# Mutations in a Minibinder Against a Low Molecular Weight Phosphotyrosine Protein Phosphatase

Target sequence: MTKKILMVCMGNICRSPMAEAIMRKALHRQGVDKEWLVDSAALVGYHSGSLPEERALSVLQNHGIQYDKEARVINSNDFVECDYIFGMDNDNVAELKKIAPPNCKARIMLLGDFGLAESEKNIYDPYYFLGEAPFEEVYDKCLIACKAFVNNVVLNKHCS

Starting binder sequence: MIDELLERFEATDDPAEHIRLAKRIREEIEKALEEGRLTEAESLEHQERLMRAAKAYRRRRLAQ

Co-folded model of the target and the binder:
């Protein structure tokens, strides 16, 4: 049975598309990408139907990743069909838990709980800062977190 | 000009205006840095104010 991961941020044009692409690559590198589907969605519909922000796409491309999916809003079926729903920051997680339906199957977690130091666990919105450097920081944090998730949960290598 | 744009940004509840103002403010900060009208520290203060206003906006939108 294929498992599903959903990456969620406010608008689905900066953080969650990058996290989706990075997780898919991390699963592929470990040979488990046929067993896991990865997707992303927004909490609000400002950008539904839009491609990711130009700097997000540029940073992904510089790391050898192409991404061409359009933004969409999370729906009630996502909560039933996904095994994991990851917020990029604590505000995302709080909102996801608030809107989750009673029949939610998904584990709703902070992506940065995997592999990131306590002070680094929130992957903040880079949109409002200048240049590509904030998007590279998002990339780096997502990479650490996604690799830790794959190792600890998908491959079941942790001791606890 | 940056302060005036930030004041408008802090006040708006319109999603389209929110996005347009955020982009406009970033562009004006970049221009001011390039032209030597802002130090790096002053630029960061404007960016932090922009992010704080965006955070407040998102909280208002999610509370509805």

The target was a low molecular weight phosphotyrosine protein phosphatase from Calyptratae, and the binder was a helical miniprotein of 64 residues. All structures and binding effects described here were computed, and none should be taken as a measurement.

The site lay mostly in target loops. Target Tyr128 was surrounded by binder Phe9, His18, Ala22, Arg26, Leu50 and Ala54, while binder Arg26 and Gln47 hydrogen-bonded to the nearby target backbone. Binder Pro15 and Ile19 met target Tyr46 and His47, and the end of the binder's third helix reached target Met10, Asp91, Glu95 and Asp125. Each mutant was made from, and compared with, the best design so far, called the current lead.

## Arg58 to Asn

Arg58 to Asn was predicted to make the binder stickier toward the target. In helix 3, arginine had touched target Met10 and formed a salt bridge with target Asp125. Asparagine kept the Met10 contact and exchanged the bridge for a hydrogen bond to target Tyr46, suggesting that a short, neutral polar group suited this spot. The mutant became the current lead.

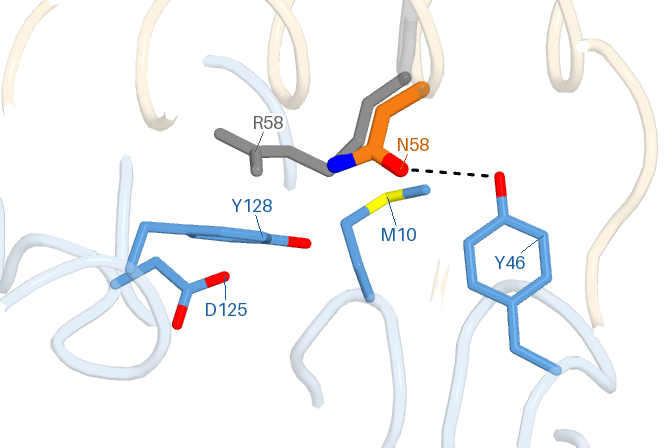
Arg58 to Asn, with the old side chain in gray, the new one in orange, and target Met10, Tyr46, Asp125 and Tyr128 in blue. Only one of the repeated predictions is pictured each time, with dashes for its possible hydrogen bonds; some don't hold up in repeat predictions, and the text doesn't count them.

## Asp3 to Glu

Modelled binding was essentially preserved under Asp3 to Glu. This helix 1 position kept its negative charge and had no stable contact with the target in either form. The hydrogen bond from binder Asn58 to target Tyr46 disappeared at no evident cost, so that bond alone probably did not explain asparagine's advantage. The lead was unchanged.

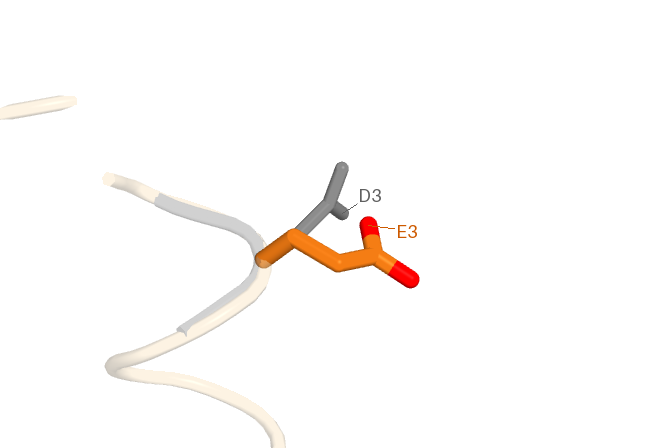
Asp3 to Glu, with no target residue near enough to be drawn.

## Leu44 to Tyr and Asn58 to Val

The predicted effect of Leu44 to Tyr with Asn58 to Val was negative. Both helix 3 positions kept their packing partners, target Phe129 and Met10 respectively, but valine could not hydrogen-bond to target Tyr46, and binder Arg61 also lost contact with that ring. Either mutation could have been responsible, and neither was kept.

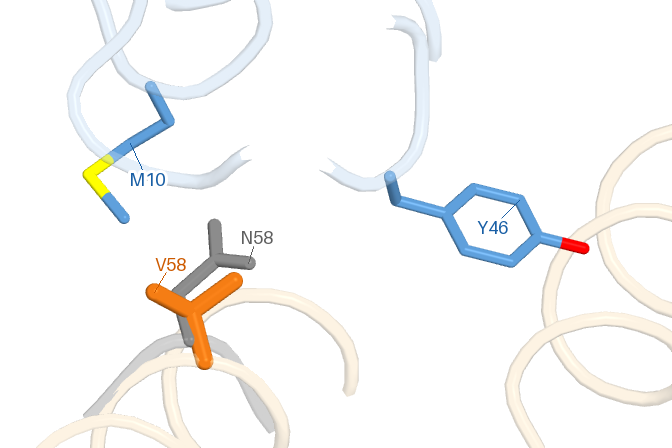
Asn58 to Val beside target Met10 and Tyr46.

## Leu33 to Ala and Leu62 to Asp

Leu33 to Ala with Leu62 to Asp was expected to lower affinity sharply. Binder Leu33 in helix 2 had only grazed target Leu130, whereas Leu62 in helix 3 had rested against target Met10 and Glu95. Neither replacement held a contact. A carboxylate is plausibly a poor neighbour for methionine and glutamate, although its effect was not isolated. The pair was dropped.

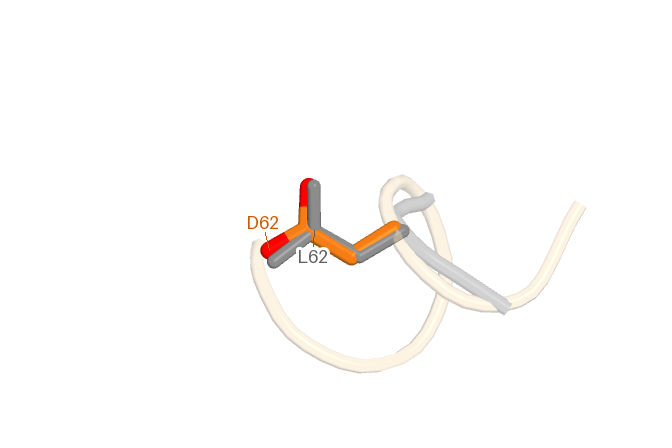
Leu62 to Asp, with the old binder laid onto the new pose and no target residue near enough to be drawn.

## Leu62 to Asn

Leu62 to Asn underperformed the current lead in predicted binding. Asparagine still touched target Glu95, and a backbone hydrogen bond to target Lys98 appeared, but packing against target Met10 was lost, as was the bond from binder Asn58 to target Tyr46. The polar contact apparently could not replace the hydrophobic one, and Leu62 stayed.

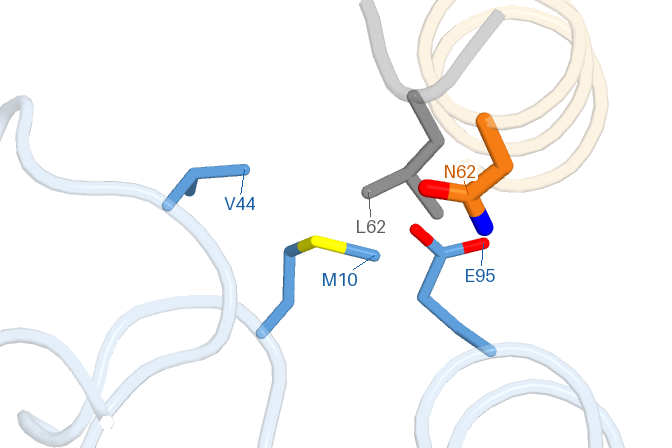
Leu62 to Asn near target Met10, Val44 and Glu95.

## Phe9 to Val and Ala22 to Phe

Judged against the current lead, Phe9 to Val with Ala22 to Phe greatly diminished predicted binding. Binder Phe9 in helix 1 had lightly brushed target Tyr128, and Ala22 in helix 2 had sat directly against it. The mutant could not be placed reliably on the target and was discarded. A phenyl ring at position 22 may have crowded the tyrosine, though shrinking Phe9 could also have contributed.

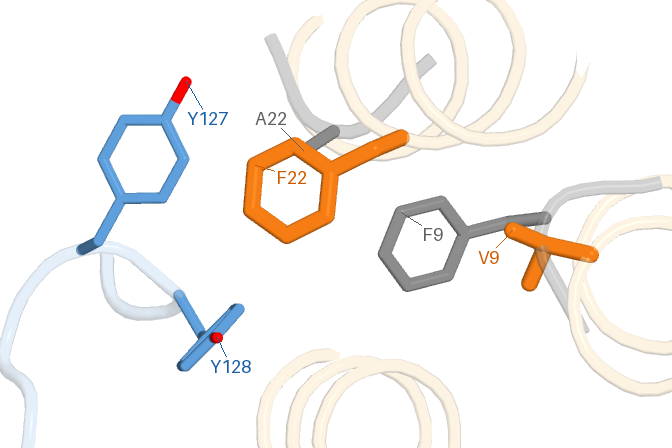
Ala22 to Phe and Phe9 to Val with target Tyr127 and Tyr128.

## Ala54 to Leu

Ala54 to Leu rendered the binder far less sticky in the predictions. The alanine methyl in helix 3 had touched target Tyr128, and with leucine no dependable binding arrangement emerged. The likely explanation was that the larger side chain took space the tyrosine needed. The lead stood.

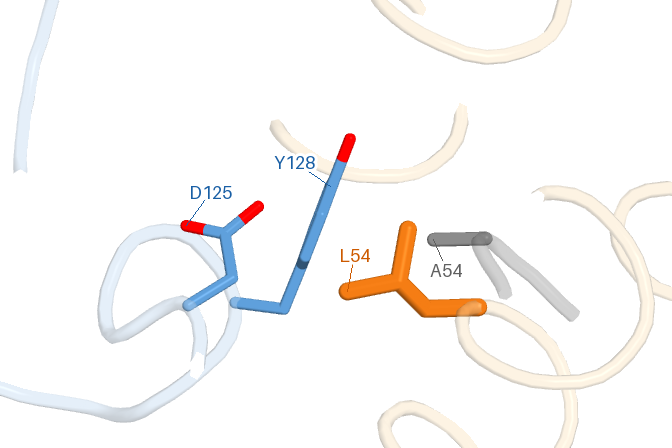
Ala54 to Leu beside target Asp125 and Tyr128.

## Tyr57 to Phe and Arg61 to Gln

Computed binding improved under Tyr57 to Phe with Arg61 to Gln. Both original helix 3 residues had leaned on target Tyr46. Phenylalanine maintained that contact without a hydroxyl, while glutamine had no persistent partner. Elsewhere, binder Phe9 and His18 gained packing against target Tyr128. This comparison could not divide the credit, and both mutations entered the lead.

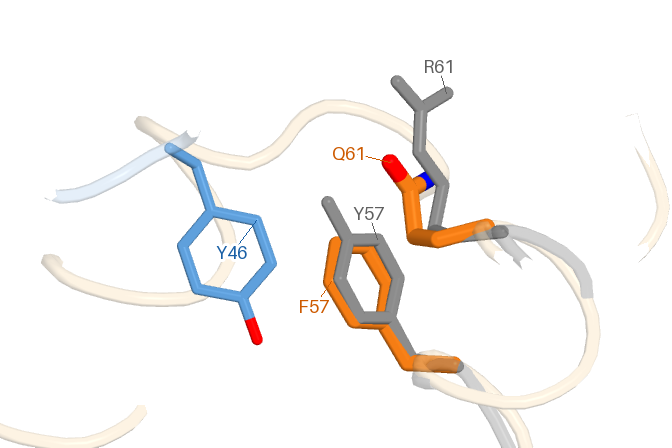
Tyr57 to Phe and Arg61 to Gln beside target Tyr46.

## Phe57 to Val and Asn58 to Ile

Phe57 to Val with Asn58 to Ile had a negative effect on modelled binding. Valine no longer reached target Tyr46, while isoleucine still met target Met10. Binder Phe9 and His18 also lost their contacts with target Tyr128. Two adjacent beta-branched residues, which tend to suit helices poorly, may have disturbed the fit. Neither was carried forward.

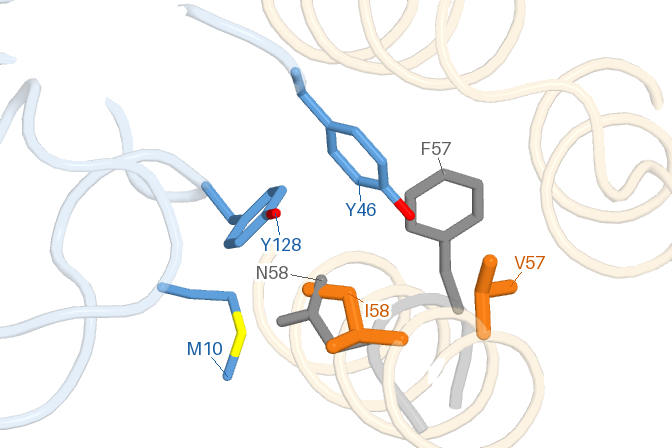
Asn58 to Ile and Phe57 to Val with target Met10, Tyr46 and Tyr128.

## Arg26 to Asp

Arg26 to Asp was expected to reduce affinity greatly. From helix 2, arginine had stretched across target Tyr127, Tyr128 and Leu130 and hydrogen-bonded to the Tyr127 backbone, despite the nearby positive charge of target Arg55. The mutant gave no trustworthy pose and was rejected. Aspartate probably lacked the necessary reach, and target Glu53 may have repelled it.

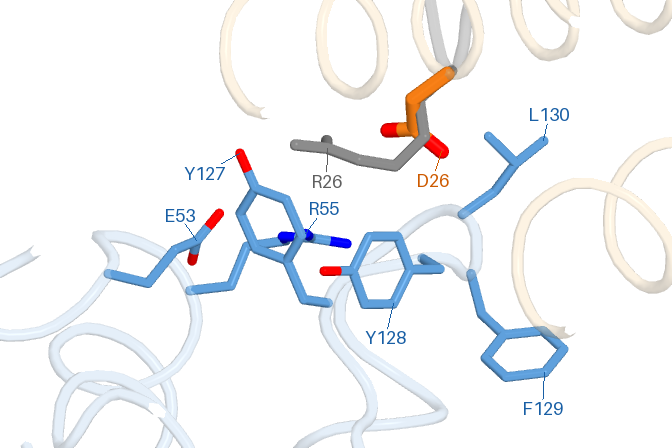
Arg26 to Asp laid onto the earlier design's pose, with target Glu53, Arg55 and Tyr127 through Leu130.

## Arg26 to Phe and Arg59 to Leu

The mutant combining Arg26 to Phe and Arg59 to Leu fell behind the current lead in predicted binding. Phenylalanine lay against target Tyr127 through Leu130 but could not supply the hydrogen bond to the backbone. In helix 3, Leu59 gave up the salt bridge to target Asp91, although binder Lys55 formed one instead. Either polar loss may have mattered, and both arginines were retained.

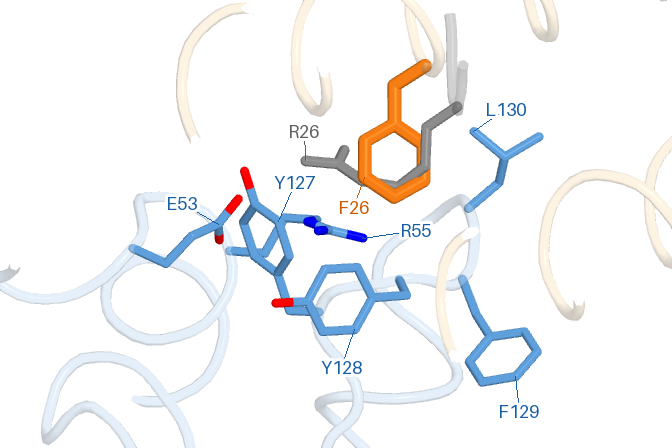
Arg26 to Phe with target Glu53, Arg55 and Tyr127 through Leu130.

## Phe57 to Ala

Compared with the current lead, Phe57 to Ala brought no appreciable change in predicted binding. Alanine lost the contact with target Tyr46, binder Phe9 and His18 disengaged from target Tyr128, and binder Ile29 gained contact with target Leu130. These contacts did not readily explain the tie, but the ring at position 57 appeared dispensable. The lead kept Phe57.

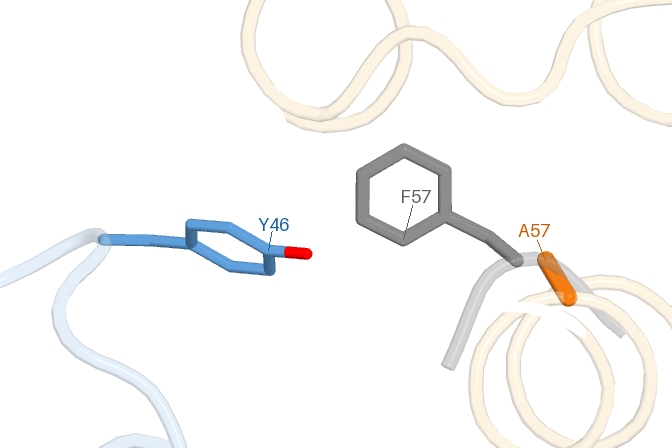
Phe57 to Ala beside target Tyr46.

## Leu62 to Tyr

Leu62 to Tyr left the modelled binder less sticky toward the target. Tyrosine kept the contacts with target Met10 and Glu95, reached target Leu43, and gained a backbone hydrogen bond to target Lys98. The contacts alone did not account for the decline, though a large, rigid ring may have fitted less comfortably than leucine. Leu62 remained.

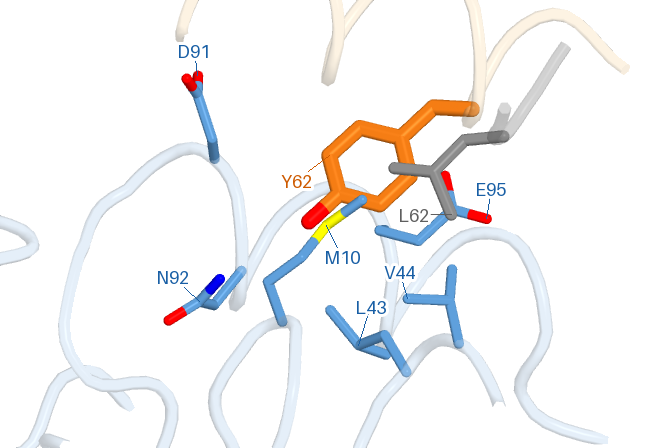
Leu62 to Tyr among target Met10, Leu43, Val44, Asp91, Asn92 and Glu95.

## Gln47 to Ile and Lys55 to Phe

Predicted binding was impaired under Gln47 to Ile with Lys55 to Phe, both in helix 3. Isoleucine still lay against target Phe129 and Leu130 but lacked the amide that had bonded to the Leu130 backbone. Phe55 only skimmed target Asp91, and binder Arg59 lost its salt bridge to that residue. Lost polar pairing at either place could explain the result, and the mutant was set aside.

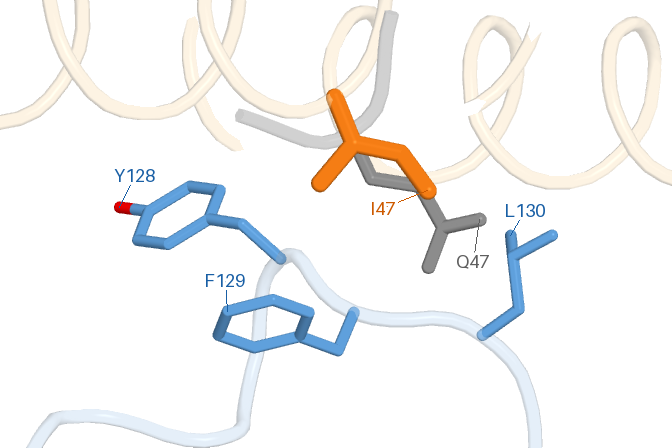
Gln47 to Ile beside target Tyr128, Phe129 and Leu130.

## Met51 to Ala and Ala54 to Gly

Met51 to Ala with Ala54 to Gly was expected to raise affinity greatly. In helix 3, Met51 had contacted target Tyr128 and Phe129, whereas Ala51 met only Phe129. Gly54 made just glancing contact with Tyr128, where alanine had packed against it. Binder Arg26 gave up packing on target Tyr127 but gained a salt bridge to target Glu53 and contact with target Arg55, and binder Ile19 reached target Tyr46.

Removing bulk may have let the target loop settle more favorably between the helices, outweighing glycine's usual cost to helix stability. Neither mutation was tested alone, and the pair became part of the lead.

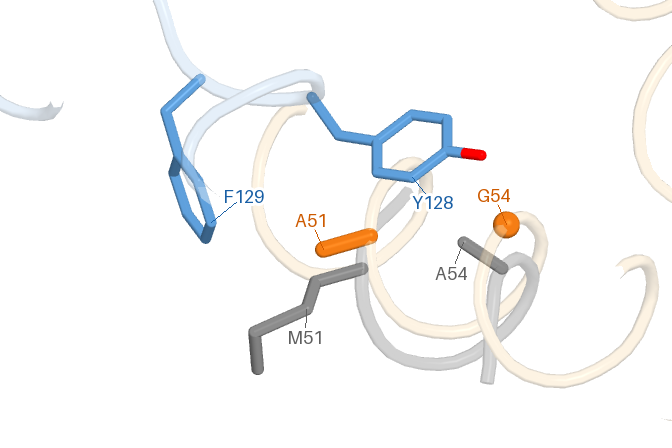
Met51 to Ala and Ala54 to Gly beside target Tyr128 and Phe129.

## Gln61 to Arg

Gln61 to Arg ranked below the current lead in computed binding. In this lead, glutamine rested against target Tyr46. Arginine kept that contact and added a hydrogen bond, so the contacts offered no explanation. The result did suggest that glutamine had contributed to the earlier paired gain, and Gln61 was kept.

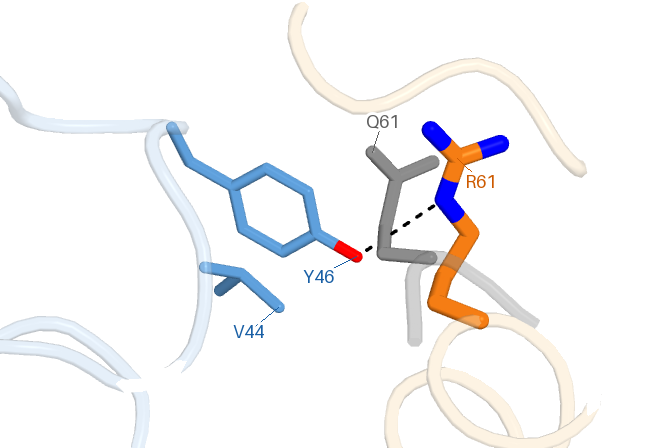
Gln61 to Arg near target Val44 and Tyr46.

## The resulting design

The best design of the series carried Met51 to Ala, Ala54 to Gly, Tyr57 to Phe, Arg58 to Asn and Arg61 to Gln. It had a confidently modelled interface and was predicted to bind far better than the starting binder.

Final binder sequence: MIDELLERFEATDDPAEHIRLAKRIREEIEKALEEGRLTEAESLEHQERLARAGKAFNRRQLAQ

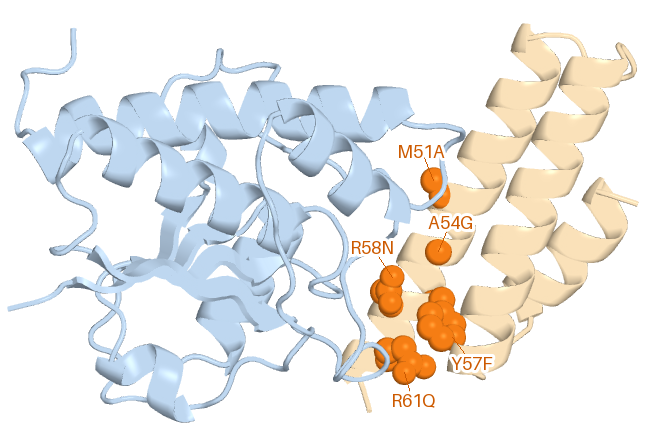
The whole final complex, with the target in pale blue, the binder in pale orange, and side chains that differ from the start as orange spheres.

## What this target wants from a binder

The predictions favored room for target Tyr128 and Phe129, with small binder residues at positions 22, 51 and 54 and further packing from Phe9, His18 and Leu50. They also favored polar side chains long enough to hydrogen-bond to that loop's backbone, namely binder Arg26 and Gln47, with the arginine also pairing with target Glu53.

Around target Met10 and Tyr46, the preferred binder residues were a medium-sized aliphatic leucine at 62 and neutral amides at 58 and 61, while position 57 tolerated alanine. Each lead offered target Asp91 a positive partner from binder position 55 or 59.

The predictions argued against added bulk beside target Tyr128, an acid at binder position 26, and polar or bulky aromatic replacements for Leu62. Less directly, the paired mutants cautioned against exchanging polar interface residues for hydrophobic ones. Overall, the models favored side chains whose size and polarity matched the site, even over alternatives that touched more of the target.